# Fitting a nanobody to a helix-turn-helix protein

How does a binder grip a surface where exposed backbone and small hydrophobic side chains lie beside long, charged arginines? That was the problem posed by this site on a helix-turn-helix domain-containing protein from Kitasatospora. All the structures and binding outcomes here came from computation, not measurement.

Target sequence: MPPRTTPNDYQQAVRREVGARVLSLRRQAGLSQEDLGEHAGMDRRTIGRIENGTVAGTLDQLSAIARAIGVPPWRLLRDE

Starting nanobody: DVQLVESGGGLVQPGGSLRLSCAASGRTKDIVLMGWFRQAPGKEREFVVAINWAGDTEDAVSLEGRFTISRDNAKNTVYLQINSLRPEDTAVYYCASAKYYDFFELRSPSFYDYWGQGTLVTVSS

Folding the sequences together gives this model.
């Protein structure tokens, strides 16, 4: 069985959910994608892809995003 | 720089309640996390409770929910409501602020960038 390189439906749903939360929290924090990228140590395009759910954020990327936004990391996985 | 000023301390009887305030001024845009710490005579400064800009709170489990933090964003002020006061709650209470959120470090005084002068709470025996 070949290794999986394409996300399955569940993985896609999680990517979209996490991305939507990054977008929402970033806007609530008053940060542009550029601002968030600067504070989290990644470029604007990477932030955009994570927000759109087109790439999986690594644990390190997501934790850096949460820290830059000023929320706990689990806030990216659920509302509370 | 950020300036923090605590108020609301005083003498109270056991079982009473008290509300402390911490007003922030200066570079308040840099404030992501605000916390309350306390220091009883002869003891180390200990974590009480913290709140971030989004309203997420963390409290010291040992305090059993008697300490509630809230904030008023329009006034750049956080409040500490202390209920069911006990003589062991006697301490100088300090407000502190940090520019980052770190779930693992927020209980450590060394994580916080700015501190108030403290306000004394005395609970009579």
């Amino acid at each position: 069985m070949p290794p999986r390189t394409t996300p399955n439906d569940y993985q896609q749903a999680v990517r979209r959910e996490v991305g939507a939360r990054v977008l929402s929290l970033r806007r609530q924090a008053g940060l542009s994608q550029e601002d968030l990228g600067e504070h989290a140590g990644m470029d604007r395009r990477t932030i955009g892809r994570i927000e759109n759910g087109t790439v999986a954020g690594t644990l390190d990327q997501l934790s850096a995003i949460a820290r830059a936004i000023g929320v706990p990391p689990w806030r990216l996985l659920r509302d509370e | 720089d950020v300036q923090l000023v605590e108020s609301g301390g005083g003498l109270v009887q056991p079982g009473g309640s008290l509300r402390l305030s911490c007003a922030a001024s200066g570079r308040t845009k840099d404030i992501v996390l605000m916390g309350w710490f306390r220091q009883a005579p002869g003891k180390e400064r200990e974590f009480v409770v913290a709140i971030n800009w989004a309203g997420d709170t963390e409290d010291a489990v040992s305090l059993e929910g008697r300490f509630t933090i809230s904030r008023d964003n329009a006034k750049n002020t956080v409040y500490l409501q202390i209920n069911s006061l006990r003589p062991e709650d006697t301490a100088v209470y300090y407000c502190a602020s940090a520019k980052y959120y770190d779930f693992f470090e927020l209980r450590s005084p060394s994580f916080y960038d700015y501190w108030g002068q403290g306000t004394l709470v005395t609970v009579s025996s």

Numbering runs sequentially along each chain, without an antibody scheme. Each candidate carried mutations in the nanobody and was compared with the parent, the best design up to that point.

## 1. Y101→L

When Y101→L was modeled, the complex was strongly destabilized. In CDR3, the tyrosine had rested on the target's G70, V71 and P72, whereas the leucine variant found no reliable docking position. A broad ring probably covered this stretch of loop better than a branched chain.

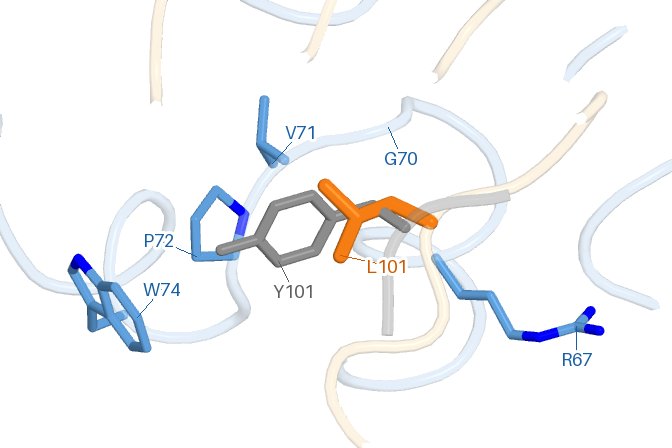
Y101→L near target R67, G70, V71 and P72, with the old side chain gray, the new one orange and target residues blue. Only one of the repeated predictions is pictured each time, with dashes for its possible hydrogen bonds; the discussion ignores those that don't recur across predictions.

## 2. Y100→W

With Y100→W in place, the binder fell far below the parent in predicted binding. The CDR3 tyrosine had lain against target R67, a common pairing of ring and arginine. Tryptophan can pair that way too, but no convincing complex emerged, perhaps because it was too bulky.

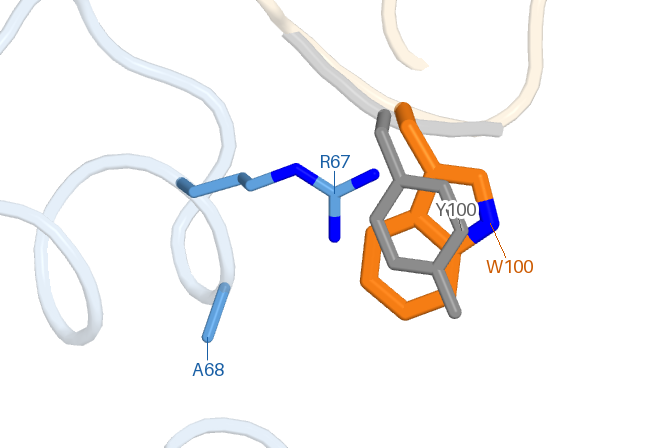
Y100→W near target R67 and A68.

## 3. W53→Y

One would expect the W53→Y variant to bind more weakly than the parent. This CDR2 tryptophan had touched target Q28, A29 and I69 through V71, and hydrogen-bonded to the backbone of I69 and G70. Tyrosine left the placement uncertain, possibly because it could not reproduce that arrangement.

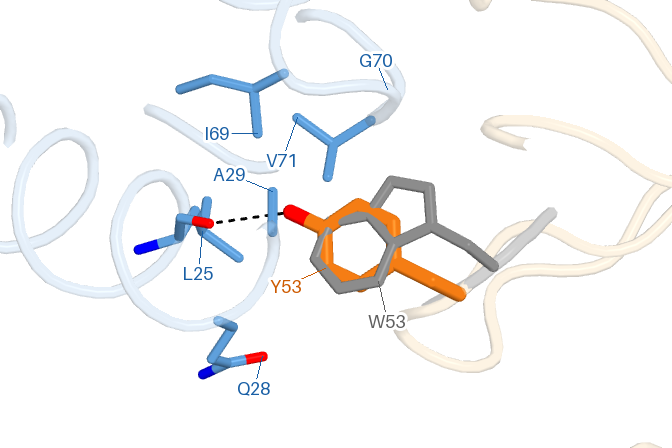
W53→Y near target Q28, A29, I69 and G70.

## 4. N52→P, W53→Y, F103→Y

Predicted affinity following N52→P, W53→Y and F103→Y turned out far lower. In the parent, CDR2's N52 hydrogen-bonded to the backbone of target G70, and CDR3's F103 leaned on target W74. Proline cannot donate a hydrogen bond, but with three mutations and no dependable structure, the cause remained open.

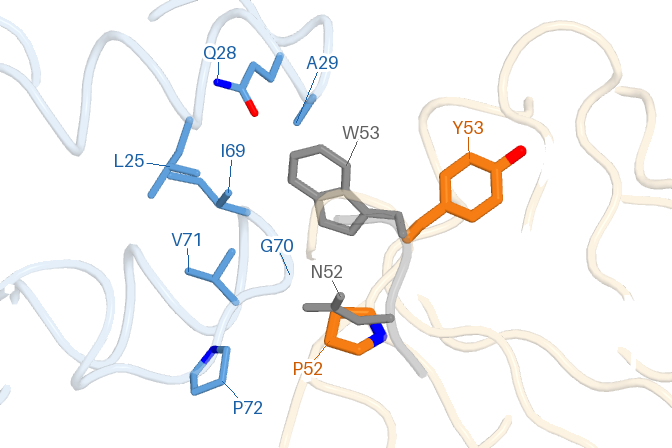
N52→P and W53→Y near target A29, I69 and G70.

## 5. D56→Q

If D56→Q went ahead, the parent was predicted to be much the better binder. The CDR2 aspartate had touched target P72 and formed a salt bridge with R75. Neutral glutamine gave no credible docking, presumably having surrendered the charge pair without offering anything in return.

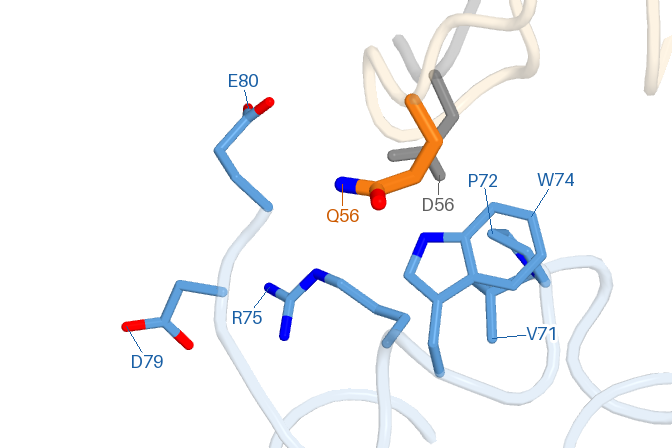
D56→Q near target P72 and R75.

## 6. N52→S, D56→W, Y101→L

Were the binder to take on N52→S, D56→W and Y101→L, the predicted result would be a loss of binding. Here the nanobody docked, in a shifted position. S52 kept the hydrogen bond to target G70 and also nestled against it, while W56 touched P72 without the salt bridge to R75. L101 gained a backbone-to-backbone hydrogen bond with target R67 but no longer reached P72.

Elsewhere, the binder's V32 left target G70, and W53 lost target Q28 and its bond to I69. These losses may have outweighed the gains.

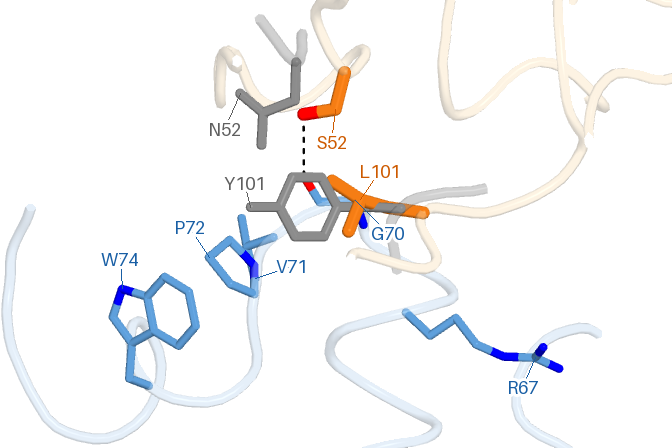
Y101→L and N52→S near target R67, G70, V71 and P72.

## 7. D56→Y

When D56→Y was modeled, the complex was greatly destabilized and could not be placed with confidence. In this parent, a tyrosine ring apparently failed to compensate for the salt bridge to target R75.

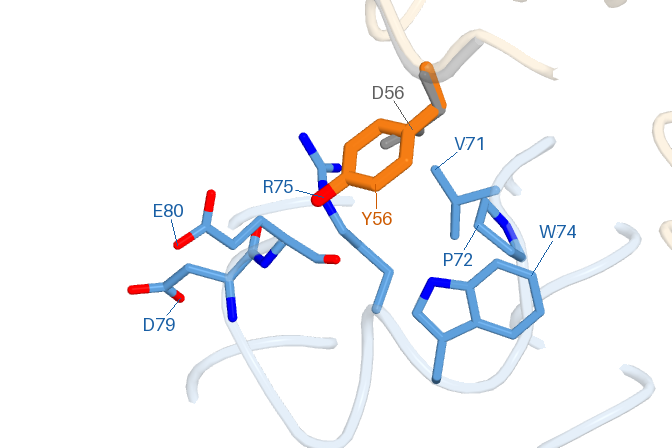
D56→Y, laid onto the parent's pose, near target P72 and R75.

## 8. V32→S, W53→I, D56→Y

With V32→S, W53→I and D56→Y in place, the binder was predicted to underperform the parent badly. The mutations replaced a CDR1 contact with target G70, the tryptophan's network and the salt bridge, and no clear binding mode remained. Since D56→Y alone had done similar harm, this said little about the other two.

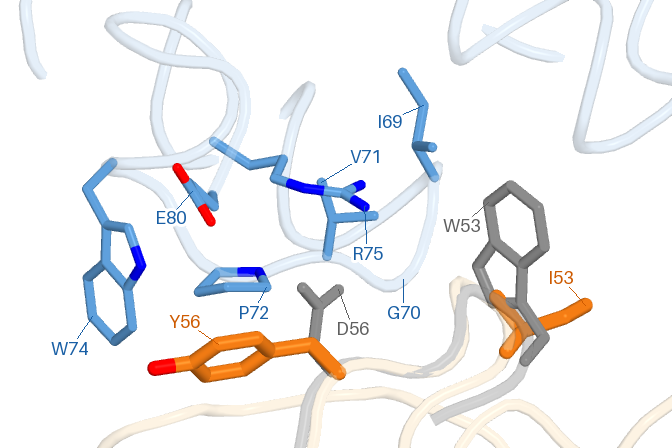
W53→I and D56→Y, laid onto the parent's pose, near target I69, G70, P72 and R75.

## 9. Y101→S

One would expect the Y101→S variant to bind far more weakly. Serine retained a hydroxyl but no ring to cover target G70, V71 and P72, and the docking became unreliable. The ring's surface therefore seemed important.

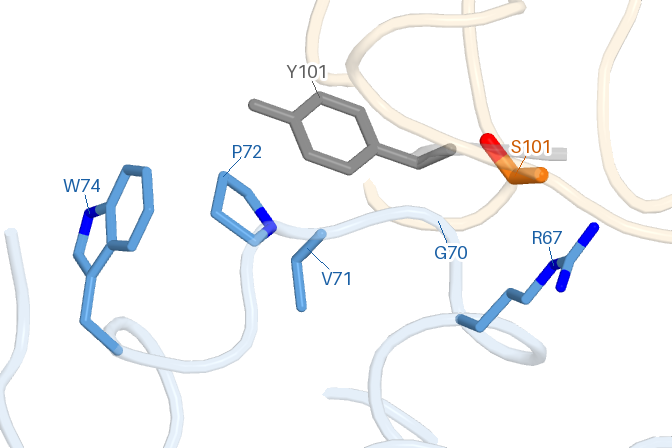
Y101→S near target G70, V71 and P72.

## 10. N52→S, W53→I, F103→Y

Computed affinity following N52→S, W53→I and F103→Y turned out higher, and this candidate became the parent. The nanobody shifted. S52 both touched and hydrogen-bonded to target G70, I53 traded the tryptophan's network for hydrophobic contact with target A29 and L31, and Y103 reached target P72 as well as W74.

The binder's A54 now met target I69, and Y101 gained both packing and a backbone-to-backbone hydrogen bond with target R67. Meanwhile V32 slipped off target G70, and D56 off P72. Smaller CDR2 side chains may have allowed a better seating, though no single mutation could be credited.

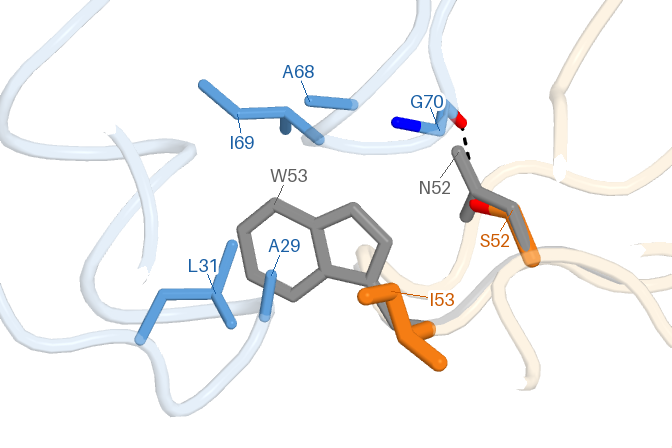
W53→I and N52→S, with the old binder laid onto the new pose, near target A29, L31, I69 and G70.

## 11. D56→W

If D56→W went ahead, the parent was predicted to be outperformed, so the mutation was carried forward. The aspartate had retained only its salt bridge to target R75. Tryptophan instead spread across V71, P72 and R75, while the binder's Y103 let go of P72.

Broad packing apparently repaid the lost charge pair. Glutamine and tyrosine had not managed this, and tryptophan had appeared in a weaker combination, but all were tried before candidate 10 reseated the binder. Both ring size and context may have mattered.

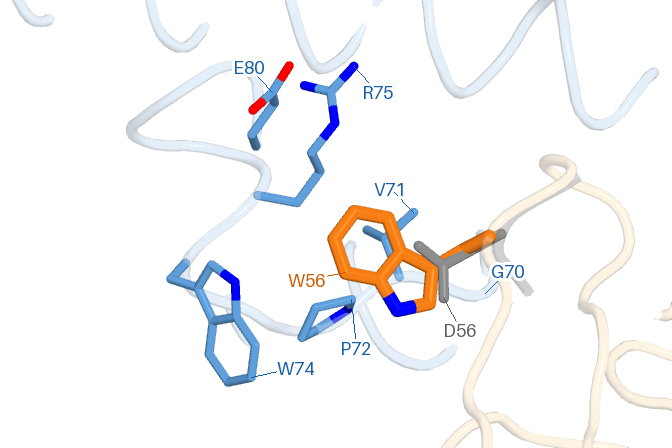
D56→W near target V71, P72 and R75.

## 12. V32→Y

Were the binder to take on V32→Y, the modeled result would be a large loss of binding. Valine had only grazed target residues R67 through G70, whereas tyrosine touched and hydrogen-bonded to target H39. The binder's Y103 regained target P72, but Y101 lost its backbone bond to R67. The added bulk probably disturbed a more valuable contact than those it created.

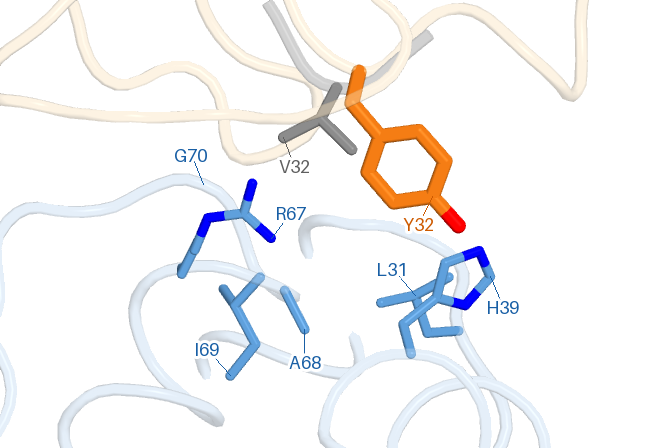
V32→Y near target H39, R67 and G70.

## 13. I53→W, Y100→K, Y103→F

When I53→W, Y100→K and Y103→F were modeled together, the complex was strongly destabilized. Where isoleucine had by now touched only target A29, tryptophan added L31 and bonds to the backbone of A68 and I69. F103 touched target P72 as well as W74. However, K100 made no lasting contact, and Y101 lost its packing and backbone bond with target R67. Losing hold of that arginine was the likely cost, although the mutations' shares were unresolved.

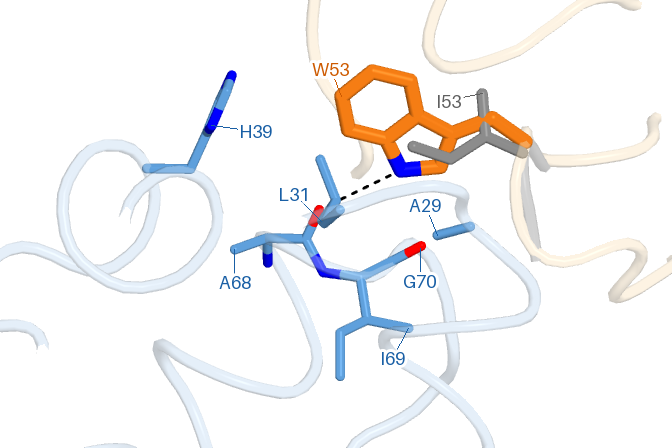
I53→W near target A29, L31, A68 and I69.

## 14. S52→R, I53→S, Y100→S

With S52→R, I53→S and Y100→S in place, the binder fell well short of the parent in predicted binding and had no trustworthy placement. Arginine may have crowded target G70, while the serines removed side chains that had covered target A29 and R67. Any of these could have contributed.

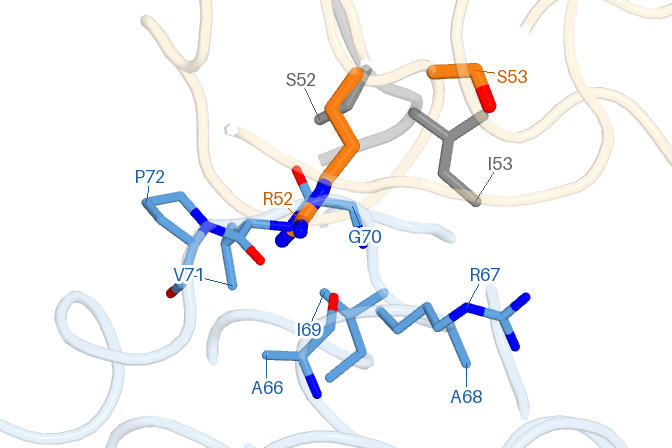
S52→R and I53→S, laid onto the parent's pose, near target A68, I69 and G70.

## 15. Y101→N

One would expect the Y101→N variant to bind much more weakly. Tyrosine had spanned target R67, G70, V71 and P72. Asparagine touched only G70, hydrogen-bonding to its backbone, and lost the bond to R67. The binder's W56 also came away from target R75. As with leucine and serine, a smaller side chain seemed unable to replace the ring.

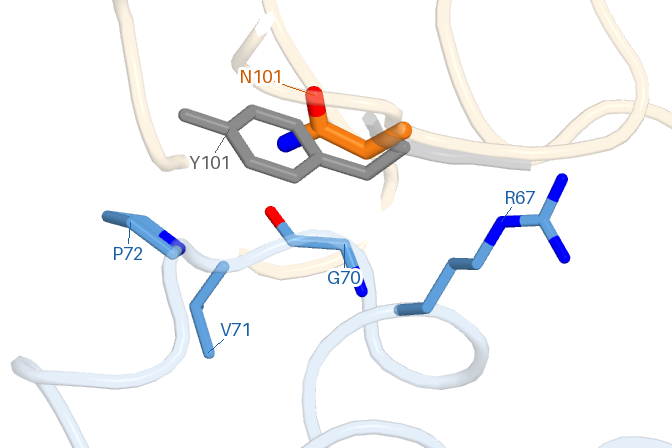
Y101→N near target R67, G70, V71 and P72.

## 16. Y100→K

Predicted affinity following Y100→K turned out lower. A ring resting on target R67 gave way to a positive charge beside it, probably causing repulsion. The binder's Y101 still hydrogen-bonded to R67, but no longer backbone to backbone, and Y103's renewed contact with target P72 did not make up the difference.

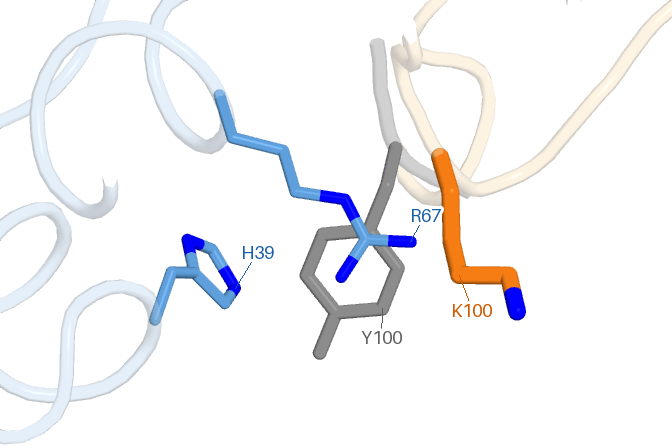
Y100→K near target H39 and R67.

## 17. D30→I

If D30→I went ahead, the parent was predicted to be surpassed, and the mutation was kept. Neither aspartate nor isoleucine at this CDR1 position made steady contact with the target. The binder's Y100 gained a hydrogen bond to the backbone of target H39, suggesting an indirect effect on the loops, but the contacts did not reveal how.

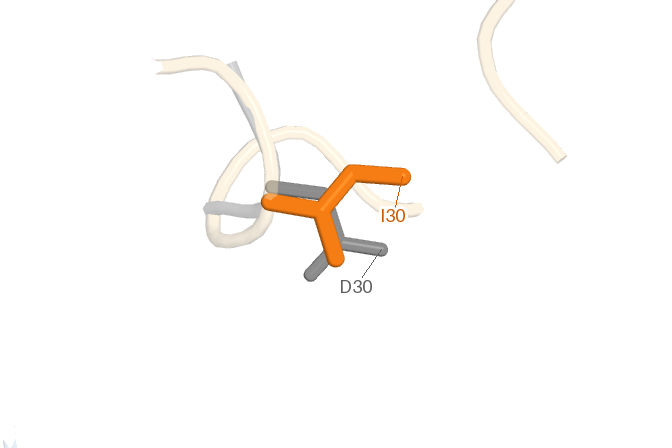
D30→I, with no target residue close enough to be drawn.

## What this target wanted

The best design combined D30→I, N52→S, W53→I, D56→W and F103→Y. It had a confidently modeled interface and was predicted to bind far better than the starting nanobody.

Final sequence: DVQLVESGGGLVQPGGSLRLSCAASGRTKIIVLMGWFRQAPGKEREFVVAISIAGWTEDAVSLEGRFTISRDNAKNTVYLQINSLRPEDTAVYYCASAKYYDYFELRSPSFYDYWGQGTLVTVSS

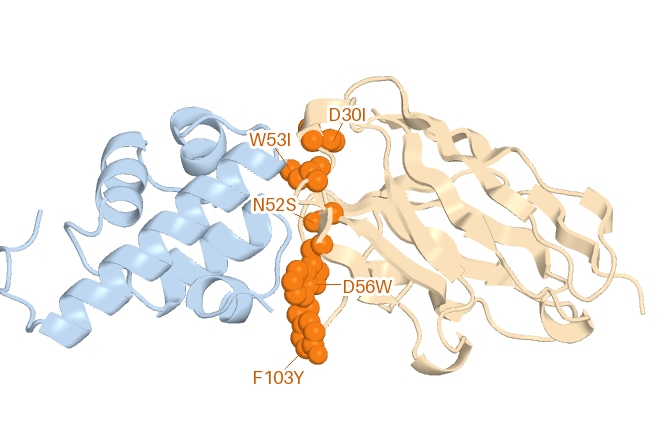
The final complex, with the target pale blue, the binder pale orange and side chains that differ from the start as orange spheres.

The predictions favored two CDR3 tyrosines. Y101 covered the target's G70, V71 and P72 and bonded backbone to backbone with R67. Y100 lay against target R67 and H39, and both it and the binder's K99 hydrogen-bonded to H39. In CDR2, they favored a small hydrogen-bonding S52 at target G70, hydrophobic I53 and A54 against target A29 and I69, and a broad W56 over target V71, P72 and R75. The evidence for S52 and I53 came only from combinations.

The predictions argued against shrinking position 101, placing lysine or tryptophan at 100, putting a bulky ring at 32, or giving up the salt bridge at 56 without broad packing to replace it. New contacts did not pay off in the candidates that also lost the backbone pairing with target R67.